The binder covers a patch of a Corynebacterium peptidase M23 domain-containing protein where several beta strands meet their surrounding loops. The strands present valines, a phenylalanine and some polar and charged side chains, while the loops add aromatic rings and basic residues.

The target sequence is: MILRLDRAISFTLALAFLCVGIPPTPLTFAASQPDAAQPATPRPDTSHLVRSHRLPTAKDAQVIRDADIPDAVWEPGHRGVDLQASPGQVIVASRGGSVAFAGVVAGTPVVSISHADGIRTTYEPVVARVRTGQKVRRGEAIGVLADAAALPEYARKSPGLSWGARFEGKGRVYIDPMTLLGSVRVRLWDAPG

The starting design is a helical minibinder of 63 residues: PRPYFRNFDEFFEAFLRRAFGDGRPSGEERRRFRDEFQQFFNFYYDDPFPEDYEEFFYYWFYR

Modelled complex:
């Protein structure tokens, strides 16, 4: 095993064996990270709530178009969801992380965020208010929804907000971002947070 | 048929042909598009594989 450092960064997320496709035990995820967010404090179990994703829009946003993740990478499908949102609407980070990309790709404004859960999310068409490398919190404003009608003809367009999710690293498997939503209740004797 | 790209340059040329046909950008505009895609692939994919270019091509054109 040569050059583990670079491969460890790329391949730790390639362990789909970490059962992201299998419903992970939420309490294991919440309890297994003794980071600074979980010091020996008397505070309630709110740490698991900050690890879940939220809708990057308002709470009442409708799903306009469901995900349809193709089996083969070269098949048609829908590698994310389209959410009801209006031009100029503030878009927020679905979870805390670091901005992996903020810019324009072939006339399409894009924001992408890398998260500690090994997920990378993408938000388009979003005119960024953040920069690549910037740290963001869950629910922090990251930009505004662009007016798709004002984008160049060659730009990638969707009704509302296109929200995508995939695993980082080797494989780069897309998933339905709606599966990332919600607080997962802790199955301990304590009351869920 | 399924597109196959060994590297960024093969992807980029195919993208321009598919998106613009005979009206492909040239000069400064072409360089701007190239820089945009290069930055995106460098940051979004981190270490792109040939399959990432194929996947992105389908993601873009066959939503």
């Amino acid at each position: 095993m040569i050059l583990r450092l670079d491969r460890a960064i790329s391949f730790t997320l390639a362990l789909a064996f970490l059962c992201v496709g299998i419903p992970p035990t939420p309490l294991t995820f919440a309890a297994s990270q003794p980071d600074a967010a979980q010091p020996a404090t008397p505070r309630p179990d709110t740490s698991h709530l900050v690890r879940s994703h939220r809708l990057p829009t308002a709470k009442d946003a409708q799903v306009i178009r469901d995900a349809d993740i193709p089996d083969a990478v070269w098949e048609p499908g829908h590698r994310g969801v389209d959410l009801q949102a209006s031009p100029g609407q503030v878009i927020v980070a679905s979870r805390g992380g670091s901005v992996a990309f903020a810019g324009v790709v072939a006339g399409t404004p894009v924001v992408s965020i890398s998260h500690a859960d090994g997920i990378r999310t993408t938000y388009e068409p979003v005119v960024a208010r953040v920069r690549t490398g910037q740290k963001v919190r869950r629910g922090e404003a990251i930009g505004v929804l662009a007016d798709a009608a004002a984008l160049p003809e060659y730009a990638r367009k969707s009704p509302g907000l296109s929200w995508g999710a995939r695993f980082e690293g080797k494989g780069r498997v897309y998933i339905d971002p709606m599966t990332l939503l919600g607080s997962v209740r802790v199955r301990l004797w304590d009351a869920p947070g | 048929p399924r597109p196959y790209f060994r590297n960024f340059d093969e992807f980029f040329e195919a993208f321009l042909r598919r998106a613009f046909g005979d009206g492909r950008p040239s000069g400064e505009e072409r360089r701007r598009f190239r820089d945009e895609f290069q930055q995106f692939f460098n940051f979004y994919y981190d270490d792109p594989f040939p399959e990432d270019y194929e996947e992105f091509f389908y993601y873009w054109f066959y939503r």

All structures and binding outcomes here are computed, and none is measured. Each round makes one or more replacements in the reference, meaning the best design so far. Replacements always belong to the binder.

In round 1, R to M at position 2 is expected to leave binding about as it is. The binder's R2 sits in a loop and rests against target W74, and methionine does the same. That contact apparently needs no positive charge. The starting design remains the reference.

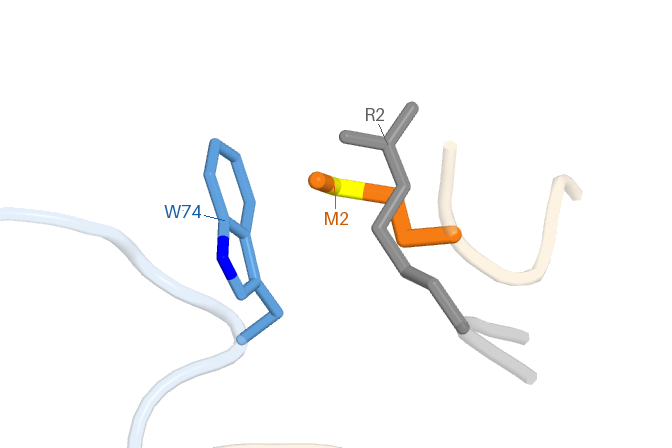
R to M at position 2 beside target W74, with the old side chain gray, the new one orange and target residues blue. These views use one predicted model apiece and draw its polar contacts as dashes; a bond that most other predictions lack is treated as absent in the text.

Carrying Y to T at position 45, the round 2 complex appears about as stable as the reference in the model. This loop tyrosine lies against target R172, whereas threonine hydrogen bonds to it. The binder shifts, and its Y44 loses a backbone hydrogen bond to target R120. Gain and loss may cancel, and the replacement is not kept.

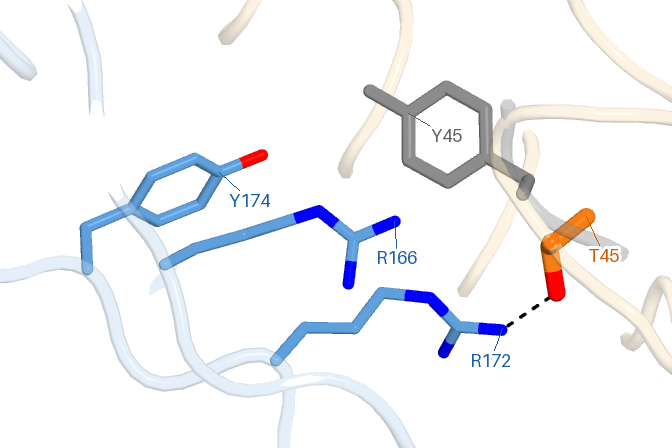
Y to T at position 45, with target R166, R172 and Y174.

What R to K at position 2 produces in round 3 is essentially unaltered predicted binding. Lysine leans on target W74 just as arginine and methionine do, suggesting that a long, flexible side chain is enough. The reference keeps R2.

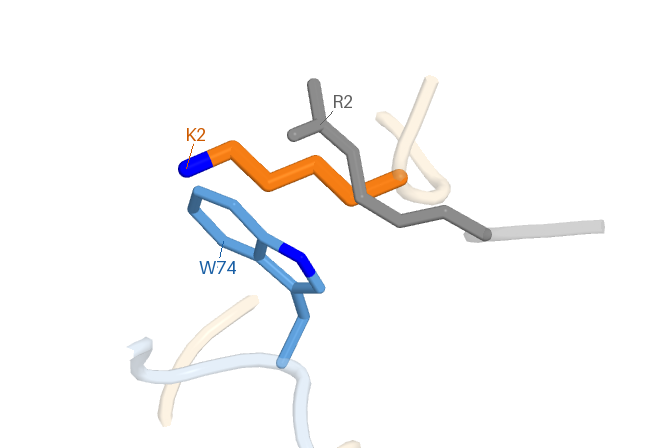
R to K at position 2 beside target W74.

Round 4 tries E to I at position 36, and the computed verdict is weaker binding. In the second helix of the reference, E36 touches target V104 and hydrogen bonds to the backbone of target A106. An isoleucine side chain cannot make that bond, a plausible cause, although the variant cannot be placed reliably enough to check. E36 stays.

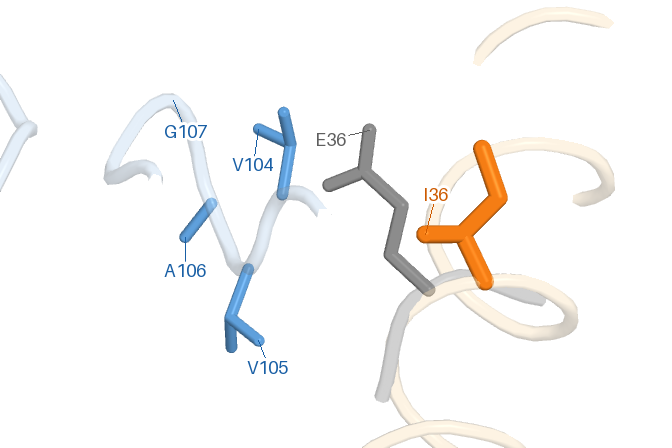
E to I at position 36, overlaid on the reference pose, with target V104, V105, A106 and G107.

Owing to F to I at position 33 together with E to L at position 36, the modelled complex weakens sharply in round 5. The binder's F33 originally sits against target A106 and Y154, and the variant has no dependable pose. Leucine, like isoleucine, lacks the hydrogen-bonding group of E36, but this round cannot divide the blame. Neither replacement is kept.

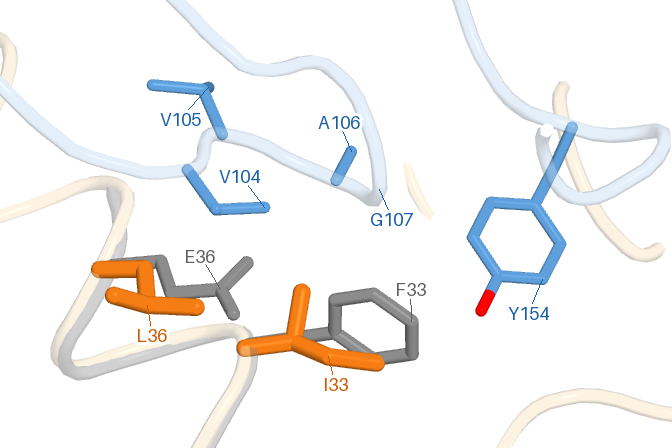
F to I at position 33 and E to L at position 36, overlaid on the reference pose, with target V104 through G107 and Y154.

Round 6 brings D to Q at position 52, which the prediction flags as probably indistinguishable from the reference. D52, in the binder's third helix, forms a salt bridge with target R172, while neutral glutamine only grazes target G169. Binder Y44 also loses its hydrogen bond to target R166. Neither link seems essential here, and the reference is unchanged.

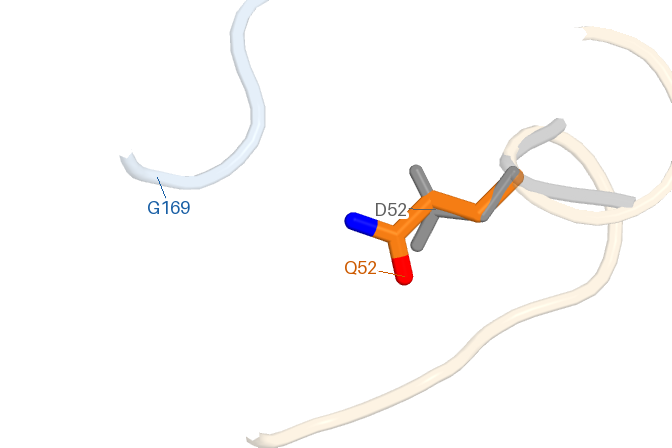
D to Q at position 52 near target G169, with the old binder overlaid on the new pose.

In round 7, E to I at position 55 is expected to make little difference to binding. The third-helix glutamate lies against target V73 and Y174. Isoleucine keeps both neighbours and also reaches target R172, so nonpolar contact may serve about equally well. E55 is retained.

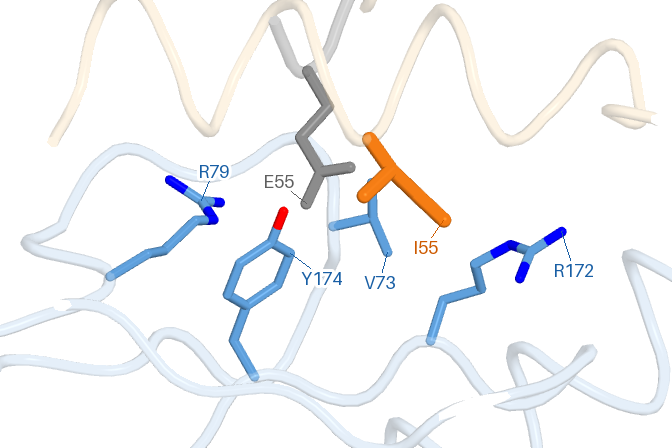
E to I at position 55, with target V73, R79, R172 and Y174.

With E to R at position 36 and Y to G at position 44, the predicted complex in round 8 looks far less stable than the reference. Binder Y44 normally contacts target S112, R120 and R166, hydrogen bonding to both arginines. Glycine removes its side chain entirely, while arginine reverses the charge at position 36. Either could be costly, but no trustworthy pose emerges, and both are dropped.

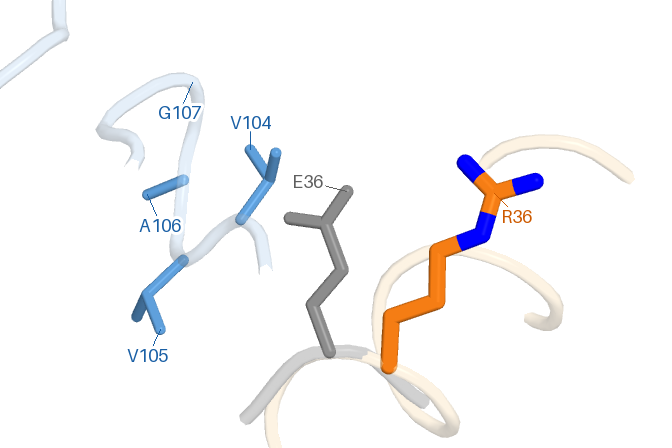
E to R at position 36, overlaid on the reference pose, with target V104 through G107.

Round 9's F to I at position 40 produces weaker predicted binding. From the binder's second helix, F40 meets the hydrophobic target pair F101 and V105. A smaller, branched isoleucine may fail to span them as the ring does, though the variant's placement is uncertain. F40 stays.

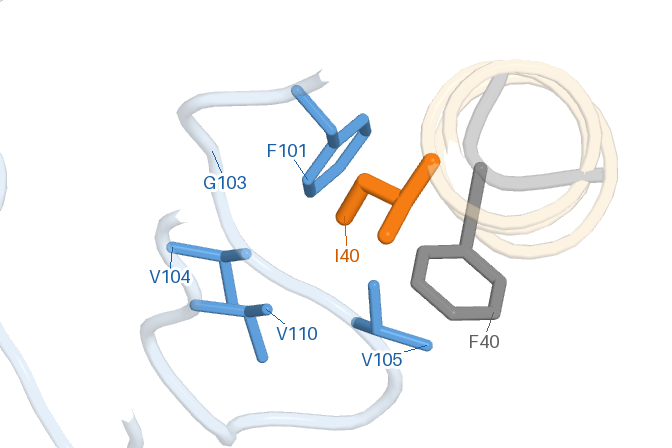
F to I at position 40, overlaid on the reference pose, with target F101, V105 and their neighbours.

For W to K at position 60, in round 10, the computed verdict is strongly destabilizing. The binder's W60 extends from the third helix onto target V105, A106 and R156. Lysine gives up that broad ring and would bring a positive charge near the arginine. Both effects are inferred, since the variant has no reliable pose, and W60 remains.

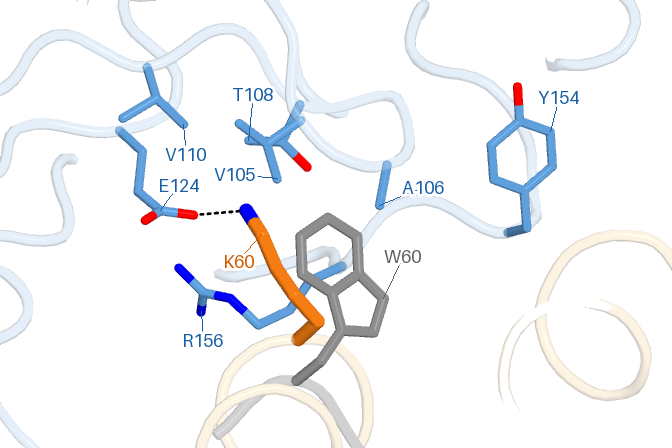
W to K at position 60, with target residues including V105, A106 and R156.

Owing to F to L at position 37, the modelled complex strengthens greatly in round 11. The second-helix phenylalanine presses on target V105 and A106, whereas leucine only brushes V105. Meanwhile binder E36 gains a hydrogen bond to the backbone of target G107, and binder F43 loses contact with target F101. Perhaps the ring crowds this spot, and a smaller side chain lets the helix settle against the target loop. This variant becomes the reference.

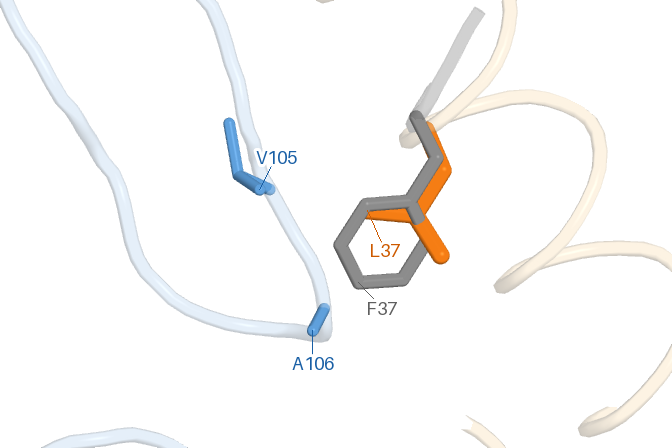
F to L at position 37, with target V105 and A106.

Round 12 tests F to I at position 33 alone, and the prediction flags it as probably tighter than the reference. Isoleucine keeps the contacts with target A106 and Y154. Elsewhere, binder W60 loses touch with target A106 and binder R63 loses a salt bridge to target D82, so the contacts do not explain the gain. The result casts suspicion on leucine at position 36 in round 5, although that design still had F37. I33 joins L37 in the reference.

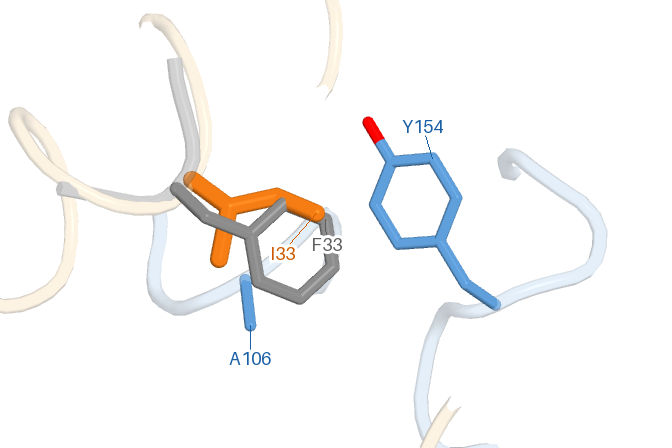
F to I at position 33, with target A106 and Y154.

In round 13, F to I at position 15 plus F to Y at position 56 is expected to weaken binding severely. F15, in the binder's first helix, rests on target A106, while isoleucine finds no lasting contact. Tyrosine at position 56 still meets target V105, but adds a hydroxyl to a ring with a nonpolar partner. The binder also shifts. Either replacement could be responsible, and neither goes forward.

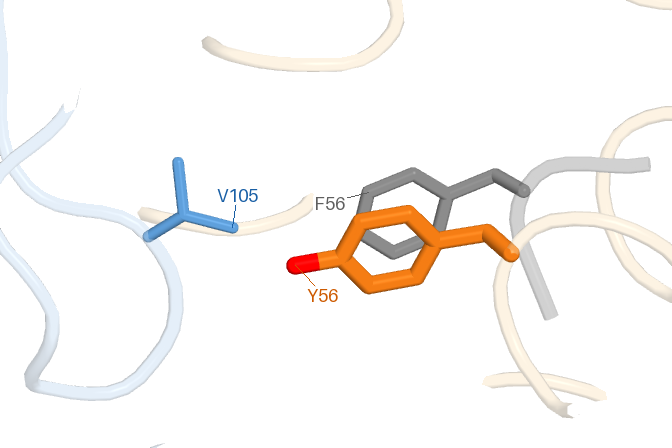
F to Y at position 56 beside target V105.

Carrying F to D at position 49 and Y to F at position 62, the round 14 complex is predicted to be more stable than the reference. The binder's loop residue F49 has no consistent partner at this stage, whereas aspartate forms a salt bridge with target K170. At position 62, phenylalanine keeps the contact with target P76 and the backbone hydrogen bond to target R79, loses a backbone bond with target G77, and gains contact with target W74.

Elsewhere, binder E55 gains a hydrogen bond to target Y174, while binder Y44 and Y45 stop resting on target R166 and R172, respectively. Both the charge pairing and the added aromatic contact could help, and the two replacements enter the reference together.

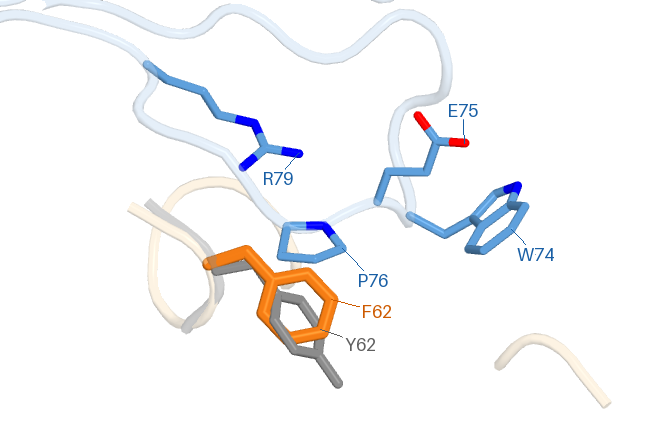
Y to F at position 62, with target W74, E75, P76 and R79.

What D to W at position 52 and E to F at position 55 produce in round 15 is much weaker predicted binding. By now binder D52 forms a salt bridge with target K170, and binder E55 pairs with target R166 and hydrogen bonds to target Y174. Both new rings lie against target R166 and R172, among others, but cannot replace the charges. Binder Y44 gains a hydrogen bond to R166, and binder Y59 loses its backbone bond to target R156. Each acid was dispensable singly in the starting design, so the cost may reflect losing both, the added bulk or their changed partners. Both acids stay.

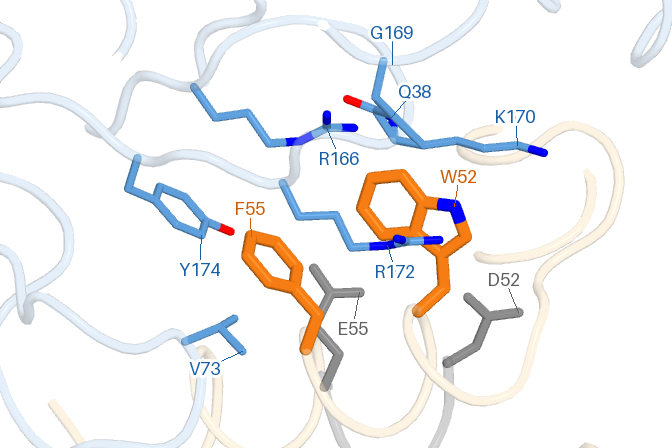
D to W at position 52 and E to F at position 55, with target residues including R166, K170, R172 and Y174.

Round 16 makes the replacement D to E at position 47, and the computed verdict is neutral. Either acid in this binder loop only skims target K170, so the extra length seems to buy nothing. The reference keeps D47.

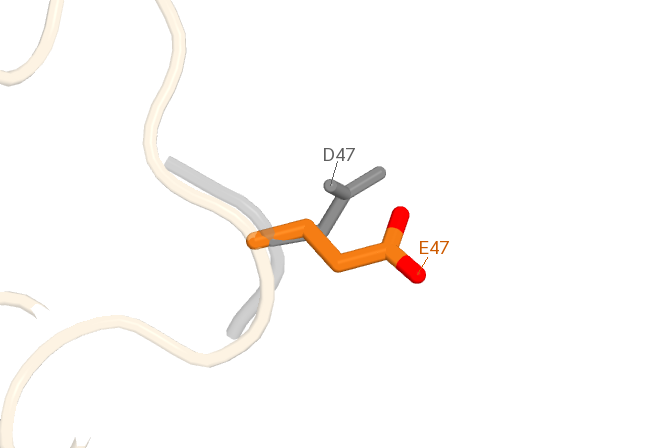
D to E at position 47, with no target residue close enough to draw.

With D to G at position 46 in round 17, the modelled complex holds about as well as before. This loop aspartate has only a glancing contact with target K170, and glycine has no regular partner. There seems little to lose, and the reference stands.

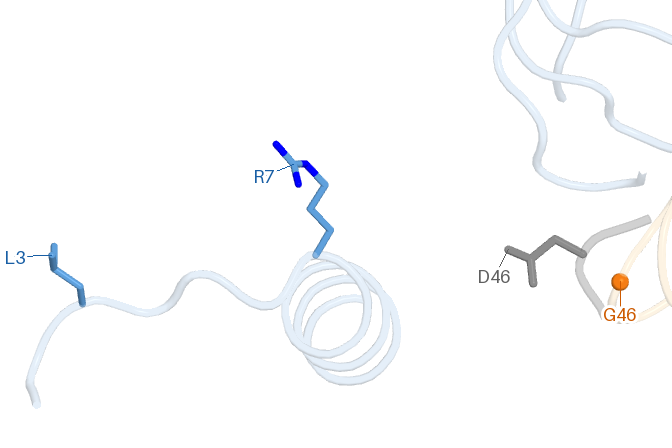
D to G at position 46, with target L3 and R7.

Round 18 makes Y to L at position 58 and Y to L at position 59, a pair predicted to be probably on a par with the reference. In the third helix, L58 keeps contact with target W74 but not V73. L59 retains target R79 and Y174 and the backbone bond to target R156, but lacks tyrosine's hydrogen bond to target E124. Binder F62 also loses its backbone bond to R79. The surviving contacts may suffice, but the leucines are not adopted.

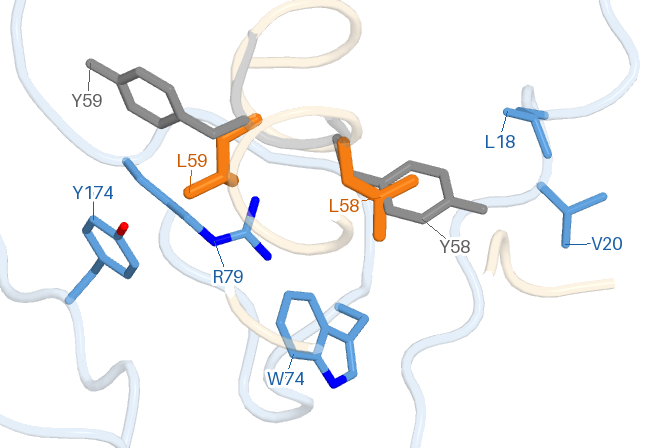
Y to L at positions 58 and 59, with the old binder overlaid on the new pose and target residues including W74, R79 and Y174.

The best design overall comes from round 14, with predicted binding far better than the start. It carries F to I at position 33, F to L at position 37, F to D at position 49 and Y to F at position 62.

Its sequence is: PRPYFRNFDEFFEAFLRRAFGDGRPSGEERRRIRDELQQFFNFYYDDPDPEDYEEFFYYWFFR

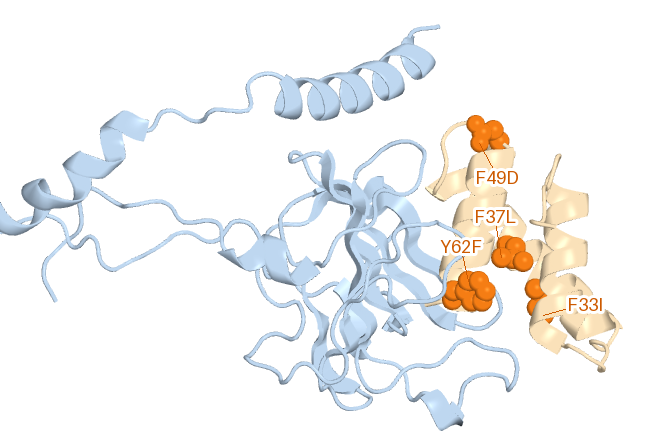
The whole final complex, with the target pale blue, the binder pale orange and side chains that differ from the start as orange spheres.

The predictions favor a binder that surrounds target V105 and A106 with hydrophobic side chains of well-matched size. That means large rings at binder positions 40 and 60, but the smaller leucine at 37 and isoleucine at 33. Beside them, glutamate is favored at 36, where it can hydrogen bond to the target's loop backbone. Binder F15, Y44 and F56 look worth preserving, though each was replaced only as part of a pair.

Toward target K170 and R166, the favored design presents acids at binder positions 49, 52 and 55, and it sets phenylalanine at 62 against target W74 and P76, with the benefit at 49 and 62 seen only jointly. Binder positions 2, 45, 46, 47, 58 and 59 tolerate the replacements tried. The predictions argue against giving up the glutamate at 36, trading away the ring at 40, putting lysine at 60, or swapping the acids at both 52 and 55 for bulky aromatics.